Changing a nanobody against a helix-turn-helix protein

The target, a helix-turn-helix protein from Williamwhitmania taraxaci: MLNKVNYSFLLTENMNIGSKITELRKTQSWSQADLAEKIQASRVIVGKYERNEAAPSIDIAKKIADAFGISLDYLDISVILCHLFR

The starting nanobody: QVQLQESGGGLVQAGGSLRLSCAASGSVPSYYSLTWYRQAPGKQREWVATMLGSGSTTYASSVEGRFTLSRDNAKNTVYLQMNSLKPEDTAVYYCNLVSGISSYWGQGTQVTVSS

The two are predicted to dock like this:
Amino acid sequence: MLNKVNYSFLLTENMNIGSKITELRKTQSWSQADLAEKIQASRVIVGKYERNEAAPSIDIAKKIADAFGISLDYLDISVILCHLFR
Amino acid sequence: QVQLQESGGGLVQAGGSLRLSCAASGSVPSYYSLTWYRQAPGKQREWVATMLGSGSTTYASSVEGRFTLSRDNAKNTVYLQMNSLKPEDTAVYYCNLVSGISSYWGQGTQVTVSS
């Protein structure tokens, strides 16, 4: 499951998806508008995802992960692991 | 590490075409996103187009319908086909490869479109 070690130090298993998006974006020195451009979404909705005021659909979460060149599993791993081990 | 080299820039008349290449070498990751940016003198760097990790493509509204991304995985090269070029497309074009927290930039290639 975890096959890319270089971003494990920035994301924890307990972080929500919004916080993970924020940390990845900041690591790339991207504004919210920069991420929005890459996934063809509005800056406003990206902000809502990051603040957990809206949840991205699985398709949108996949586009976000793709913009960072990672799999969706790495973006959402703490939620998936919690469900698997409950 | 990853090295990126842009090529294919040059001088072209308005209405013409150019194909830019971004060739990646070194320890090229199997999954990445690749973005083209451009910067004209005295202006901020502008997003042009992104090839997402899945291979899906997104474009700035100013270039949609005129520019097309494609990829040759055997050569680790992403292409930007630029058609119907306009003087306002004149800029240095840069490619940027992102994989996780890693980010790599090319040196840029000049595109000049004369009227």
């Amino acid at each position: 499951m975890l096959n890319k070690v270089n971003y494990s130090f920035l994301l924890t298993e307990n972080m929500n998806i919004g916080s993970k998006i924020t940390e990845l974006r900041k690591t790339q020195s991207w504004s919210q508008a920069d991420l929005a451009e890459k996934i063809q979404a509005s800056r406003v909705i990206v902000g809502k995802y990051e603040r957990n005021e809206a949840a991205p659909s699985i398709d949108i979460a996949k586009k976000i992960a793709d913009a960072f060149g990672i799999s969706l599993d790495y973006l959402d791993i703490s939620v998936i692991l919690c469900h698997l081990f409950r | 590490q990853v090295q990126l080299q842009e090529s294919g820039g040059g001088l072209v008349q308005a209405g013409g075409s150019l194909r830019l290449s971004c060739a990646a070498s070194g320890s090229v990751p199997s999954y990445y996103s690749l973005t083209w940016y451009r910067q004209a003198p005295g202006k901020q760097r502008e997003w042009v187009a992104t090839m997402l990790g899945s291979g899906s493509t997104t474009y700035a509204s100013s270039v949609e319908g005129r520019f097309t991304l494609s990829r040759d995985n055997a050569k680790n090269t992403v292409y930007l086909q630029m058609n119907s070029l306009k003087p306002e497309d004149t800029a240095v074009y840069y490619c940027n490869l992102v994989s996780g927290i890693s980010s790599y930039w090319g040196q840029g290639t000049q595109v000049t479109v004369s009227s």

Residues are numbered sequentially along each chain, not by an antibody scheme. All structures and binding effects here are computed rather than measured.

The site spans the target's helical residues Gln28, Glu37, Lys38 and Asp66 to Phe68, with Gln40, Gly69 and Ile70 in adjoining loops. The nanobody's CDR1 and CDR2 meet target Asp66, Ala67 and Lys38, while CDR3 lies against target Gln28 and Phe68. Each trial changes the parent, meaning the best nanobody so far.

Q: What does Ser33Asp do in CDR1?

A: Predicted affinity falls sharply. Ser33 rests against target Ala67 and hydrogen-bonds to its backbone, whereas the variant cannot be placed reliably. A charged carboxylate probably suits this close backbone contact poorly, since it is costly to bury and cannot donate a hydrogen bond.

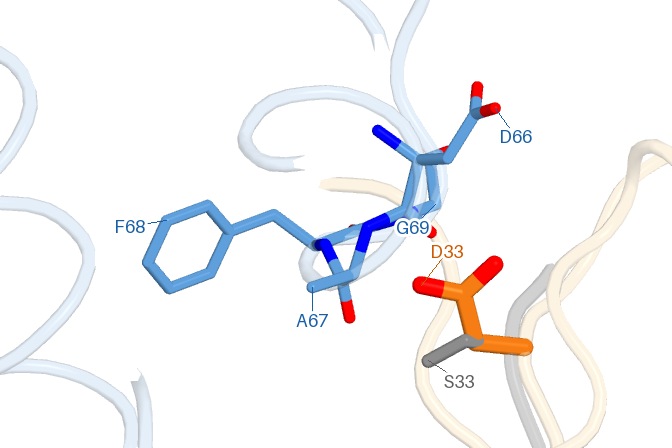
Ser33Asp on the parent's pose, with the old side chain gray, the new one orange and target Asp66 to Gly69 blue. Here and below, any dashes link polar atoms that lie close in one sampled model; the description keeps to bonds found in a majority of the models.

Q: How does Thr50Asn/Tyr59Pro fare in CDR2?

A: It is predicted to bind far worse. Thr50 lies against target Lys38, and Tyr59 only grazes target Gln40. No dependable complex emerges for the variant. Asparagine may pack less well, or proline may distort the strand.

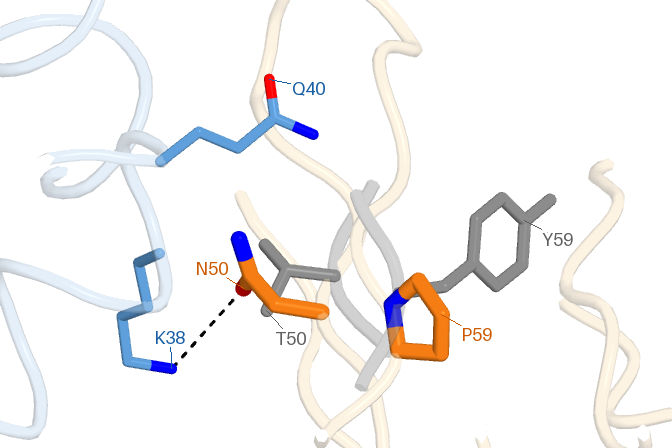
Thr50Asn/Tyr59Pro beside target Lys38 and Gln40.

Q: What about Tyr31Arg/Ser102Thr, in CDR1 and CDR3?

A: The pair is expected to reduce affinity greatly. Tyr31 hydrogen-bonds to target Asp66 and covers target Gly69 and Ile70, while Ser102 just brushes target Gln28. The new contacts are uncertain, but charged arginine may be a poor cover for that largely nonpolar patch.

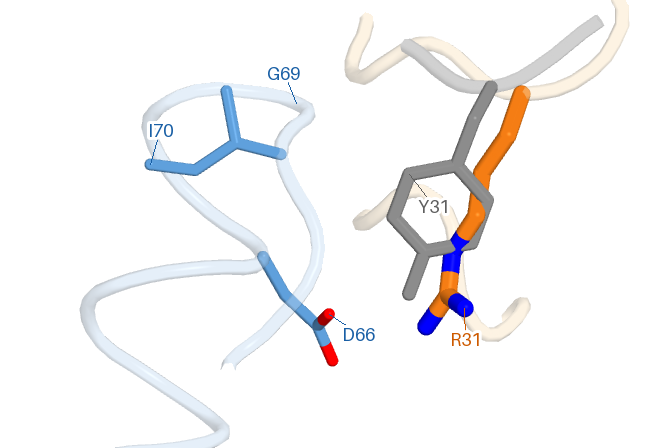
Tyr31Arg on the parent's pose, near target Asp66, Gly69 and Ile70.

Q: And Tyr31Gly/Ser99Glu?

A: Predicted affinity falls steeply, and no clear binding mode remains. Glycine removes the ring that covers target Gly69 and Ile70. Glutamate adds charge where Ser99 in CDR3 skims target Phe68 and Gly69. Either could be responsible.

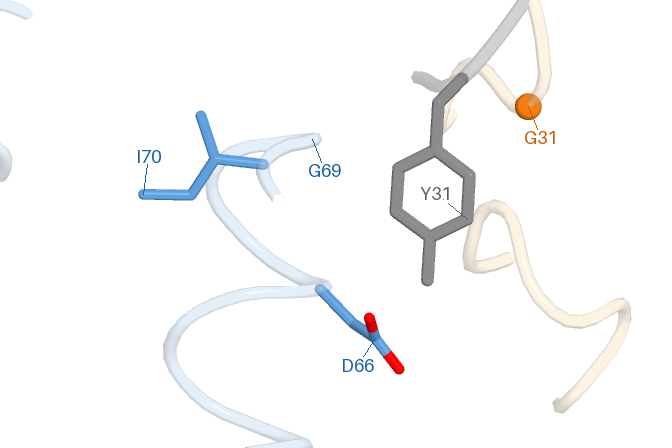
Tyr31Gly on the parent's pose, near target Asp66, Gly69 and Ile70.

Q: What happens with Gly53Tyr/Ser102Asn?

A: The variant is predicted to bind much worse. Gly53 in CDR2 bonds backbone to backbone with target Asp66, an approach that may leave no room for a ring. Asparagine also enlarges the side chain beside target Gln28, though neither new residue can be located with confidence.

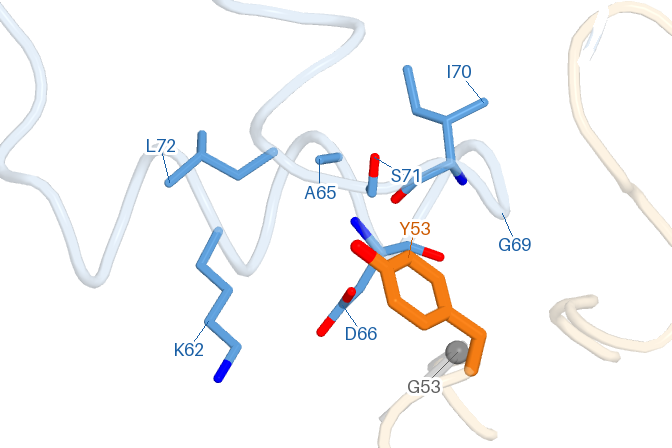
Gly53Tyr on the parent's pose, near target Lys62, Asp66 and Ser71.

Q: How does Tyr31Asn/Ser33Asp compare with the parent?

A: It is expected to reduce affinity severely. Both changes replace CDR1 residues lying along target Asp66 to Ile70, and the docking becomes uncertain. Ser33Asp has this effect alone, so little can be concluded about asparagine.

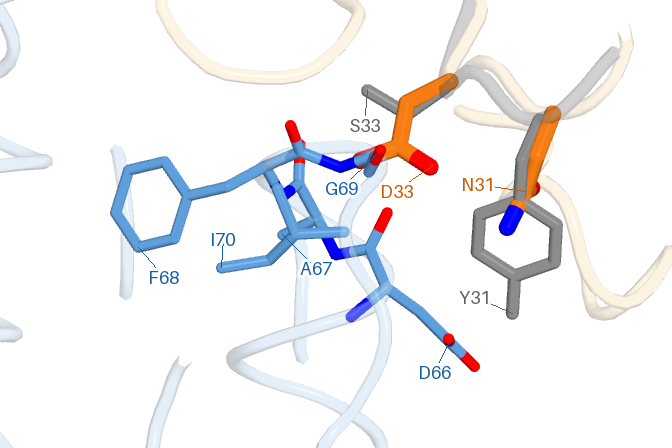
Tyr31Asn/Ser33Asp on the parent's pose, along target Asp66 to Ile70.

Q: What follows from Ser54Arg/Gly100Ile?

A: Predicted affinity falls a long way. In the parent, Ser54 hydrogen-bonds to target Asp66, and the Gly100 backbone bonds to target Gln28 and the backbone of target Phe68. The variant has no settled placement. Branched isoleucine may obstruct that close approach, and arginine may be too long for serine's place.

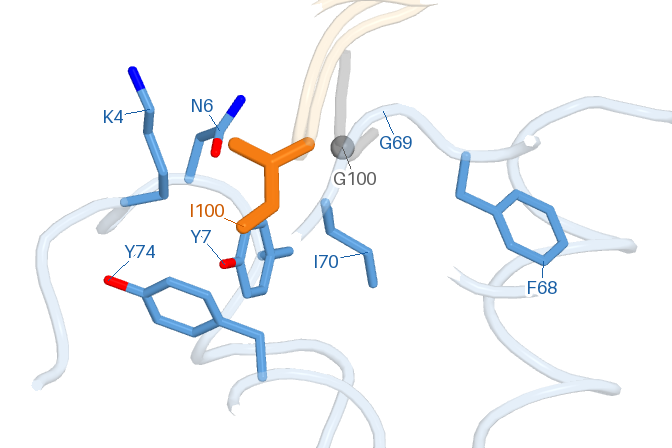
Gly100Ile on the parent's pose, near target Tyr7, Phe68 and Ile70.

Q: What does Ser99His do in CDR3?

A: It is predicted to bind better. Serine only skims target Phe68 and Gly69, whereas histidine hydrogen-bonds to the Gly69 backbone. Its longer polar side chain apparently reaches a partner that serine cannot. Ser99His is carried forward.

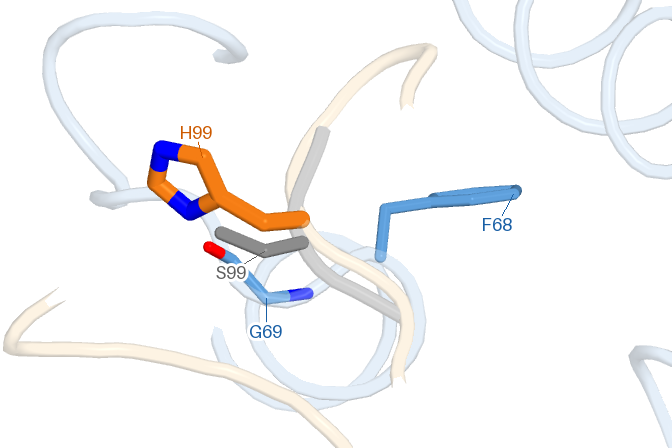
Ser99His beside target Phe68 and Gly69.

Q: How does Thr50Gln/Ser103Arg fare?

A: Predicted affinity falls heavily. Thr50 sits against target Lys38, and Ser103 hydrogen-bonds to target Gln28 in this parent. The variant's contacts are unresolved, but both replacements are longer and may overfill places that suit short side chains.

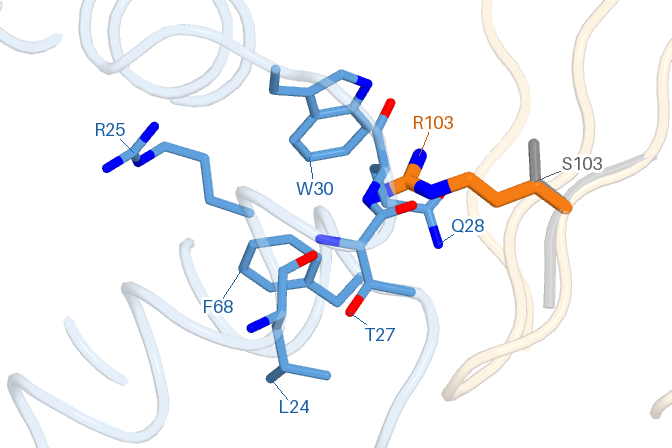
Ser103Arg on the parent's pose, near target Gln28, Trp30 and Phe68.

Q: What about Ser102Phe/Ser103Gly?

A: This pair is predicted to bind far worse, with no trustworthy arrangement on the target. Glycine removes the Ser103 hydroxyl that engages target Gln28 and may loosen CDR3. Phenylalanine could crowd the same glutamine, which Ser102 touches only lightly.

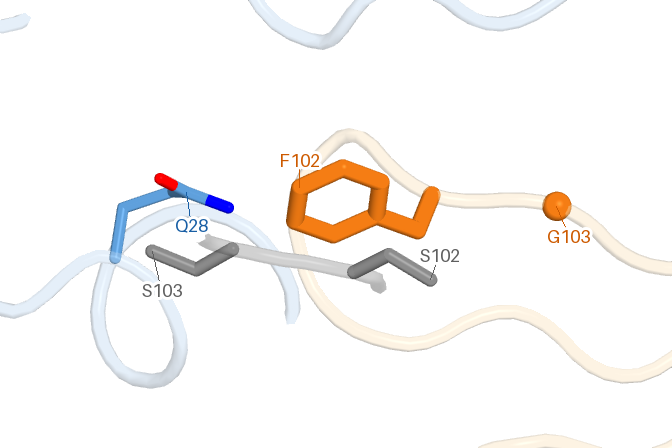
Ser102Phe/Ser103Gly beside target Gln28.

Q: And Tyr31Leu/Ser102Ala?

A: Predicted affinity rises. Leu31 gives up tyrosine's hydrogen bond to target Asp66 but keeps contact with target Gly69 and Ile70 and extends it to Ser71. Ala102 turns a glancing contact with target Gln28 into a hydrogen bond from its own backbone. Compact nonpolar packing, a better-seated CDR3 or both could explain the gain. Both changes join the parent.

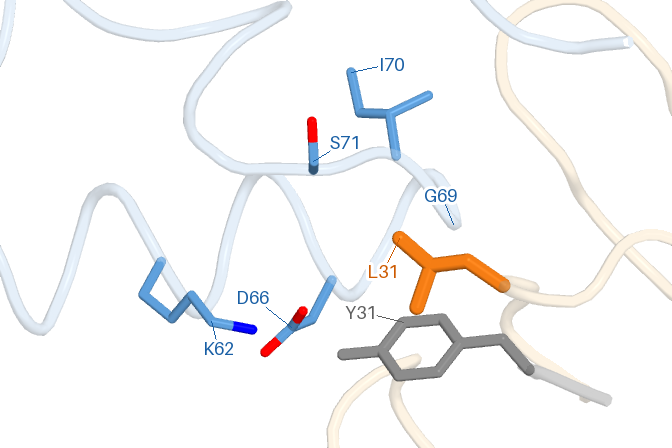
Tyr31Leu near target Asp66, Gly69, Ile70 and Ser71.

Q: What happens with Ser54Lys/Tyr59Phe?

A: It is expected to reduce affinity greatly, and the modelled complex becomes unreliable. Lysine replaces the serine bonded to target Asp66, while phenylalanine removes a hydroxyl from a residue grazing target Gln40. Although lysine could pair with the aspartate, its length or repulsion from nearby target Lys62 may outweigh that.

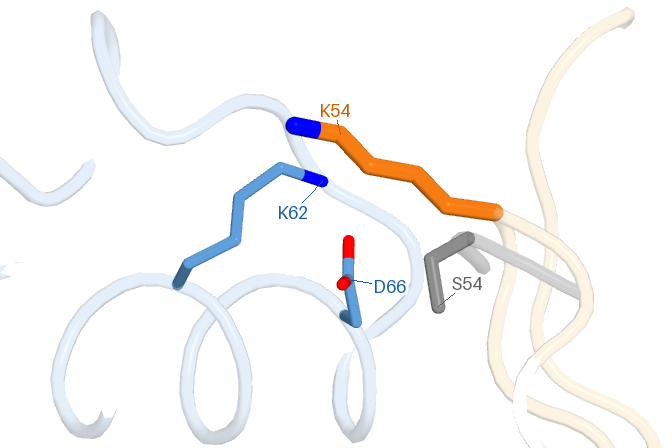
Ser54Lys on the parent's pose, near target Lys62 and Asp66.

Q: How does Ser54His/Ile101Tyr compare?

A: It is predicted to bind much worse. Rings replace both Ser54, beside target Asp66, and Ile101, which leans on target Thr27 and bonds through its backbone to target Gln28. Either ring may be too bulky, though there is no firm structure to confirm it.

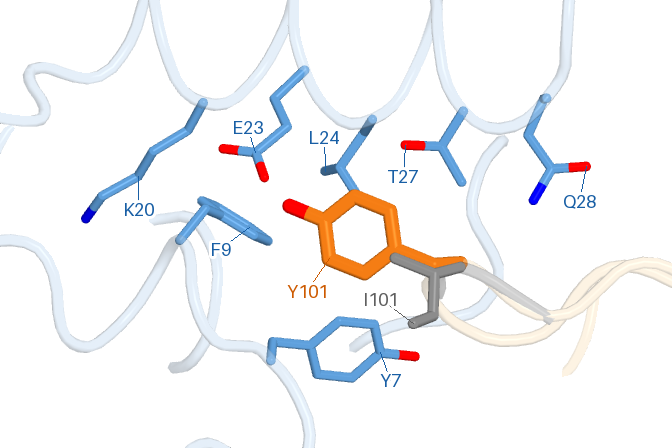
Ile101Tyr on the parent's pose, near target Tyr7, Leu24, Thr27 and Gln28.

Q: What does Leu52Phe/Ser54Lys do in CDR2?

A: Predicted affinity falls sharply, leaving the new contacts undefined. Leu52 fits against target Asp66 and Ala67, where phenylalanine might push the loop off the helix. Ser54Lys also appears in an earlier large loss, so the ring need not be the cause.

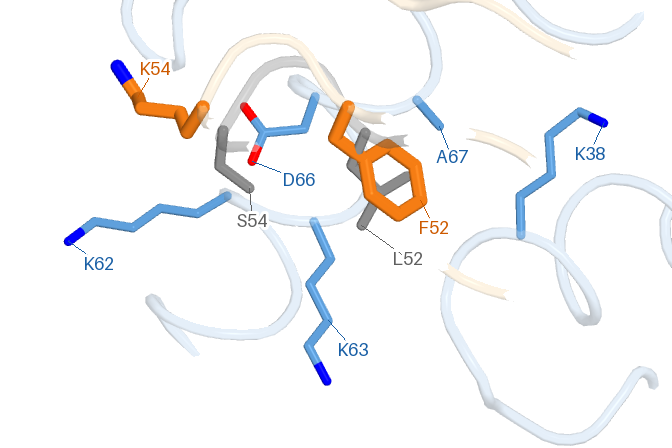
Leu52Phe/Ser54Lys near target Lys62, Lys63, Asp66 and Ala67.

Q: What about Gly53Pro/Gly100Val?

A: The variant is predicted to bind far worse and finds no convincing fit. Both glycines bond directly to the target's backbone, at Asp66 and Phe68 respectively. Proline lacks an amide hydrogen and restricts the loop's shape, while valine, like isoleucine earlier, may crowd position 100.

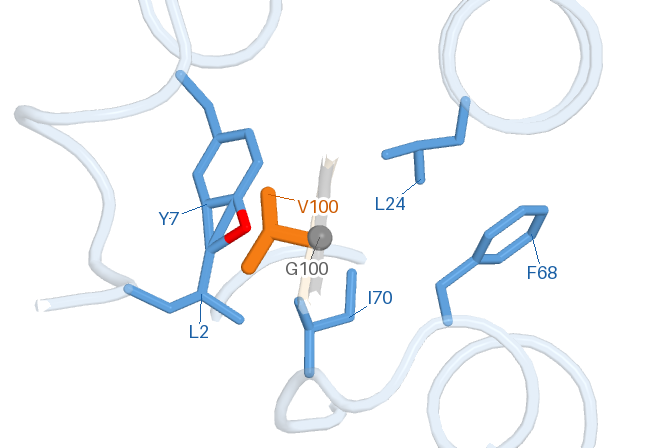
Gly100Val on the parent's pose, near target Tyr7, Leu24, Phe68 and Ile70.

Q: What follows from Gly53Ala/Ile101Pro?

A: The pair is expected to enhance affinity. Ala53 keeps the backbone bond to target Asp66 and adds packing against it. Pro101 loses isoleucine's contact with target Thr27 but retains the backbone bond to target Gln28. Elsewhere, Leu31 stops packing against target Gly69, and Ser54 loses its bond to target Asp66. The added methyl group, a stiffer CDR3 or both may more than compensate. Both changes are kept.

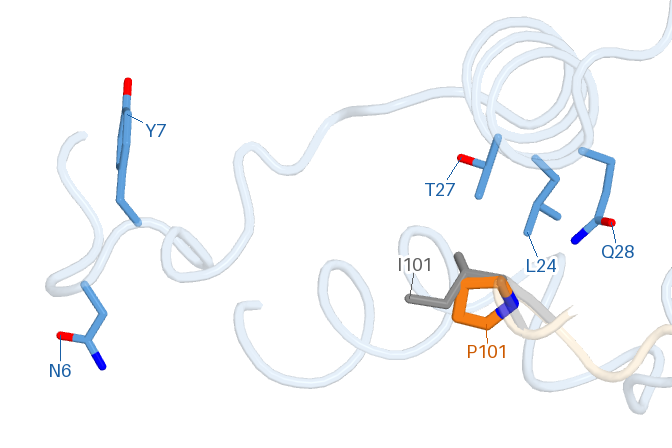
Ile101Pro near target Tyr7, Leu24, Thr27 and Gln28.

Q: How does Ser30Lys/Tyr32His fare in CDR1?

A: Predicted affinity is essentially unchanged, so the parent stays. Neither serine nor lysine at position 30 makes lasting contact, and His32 brushes target Gly69 much as tyrosine does. Both positions seem peripheral.

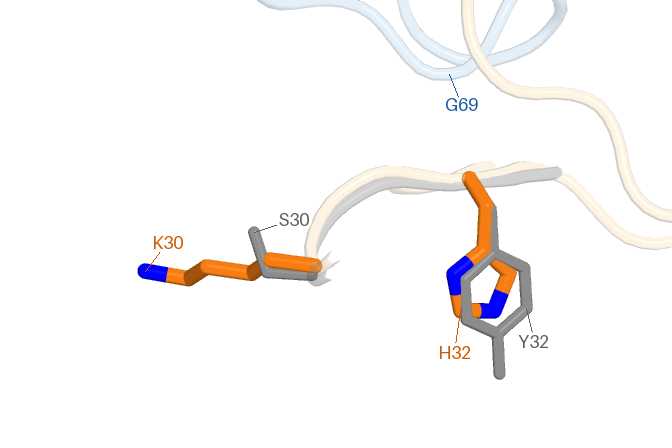
Ser30Lys/Tyr32His shown with target Gly69.

The best design overall carries Tyr31Leu/Gly53Ala/Ser99His/Ile101Pro/Ser102Ala. It is predicted to bind far better than the starting nanobody, through a confidently modelled interface.

Its sequence: QVQLQESGGGLVQAGGSLRLSCAASGSVPSLYSLTWYRQAPGKQREWVATMLASGSTTYASSVEGRFTLSRDNAKNTVYLQMNSLKPEDTAVYYCNLVHGPASYWGQGTQVTVSS

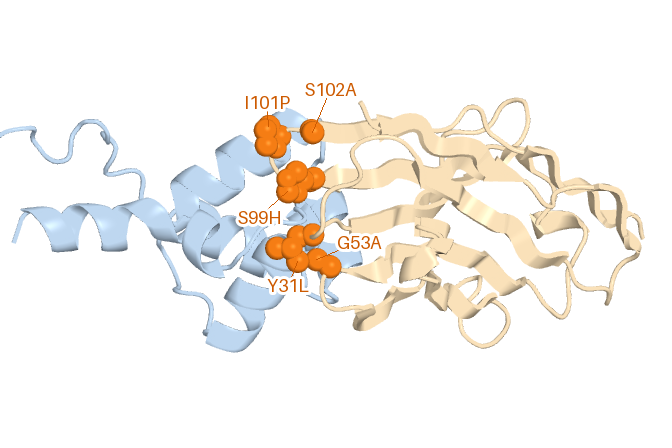
The final complex, with the target pale blue, the nanobody pale orange and the changed side chains as orange spheres.

The predictions favor a binder that lies close along the target's backbone from Asp66 to Gly69. Nanobody Ser33, Ala53 and Gly100 make hydrogen bonds there with little bulk, while His99 supplies a longer polar reach. Medium-sized nonpolar side chains provide packing, with Leu31 on target Ile70 and Ser71, Leu52 on target Asp66 and Ala67, and Val98 on target Gln28, Trp30 and Phe68.

Around target Gln28, they favor a compact CDR3, with backbone bonds from Gly100 and Pro101, a small residue at 102 and a short polar one at 103. Target Lys38 is held by nanobody Thr35, Thr50, Thr58 and framework Tyr37, and framework Trp47 rests on target Glu37, although of these only position 50 is varied.

The clearest thing to avoid is aspartate at nanobody position 33. The predictions also disfavor designs with branched residues at 100, tyrosine or proline at 53, large or basic residues at 54, and aromatic or long side chains at 101 to 103, but these lessons come from paired changes and are less certain.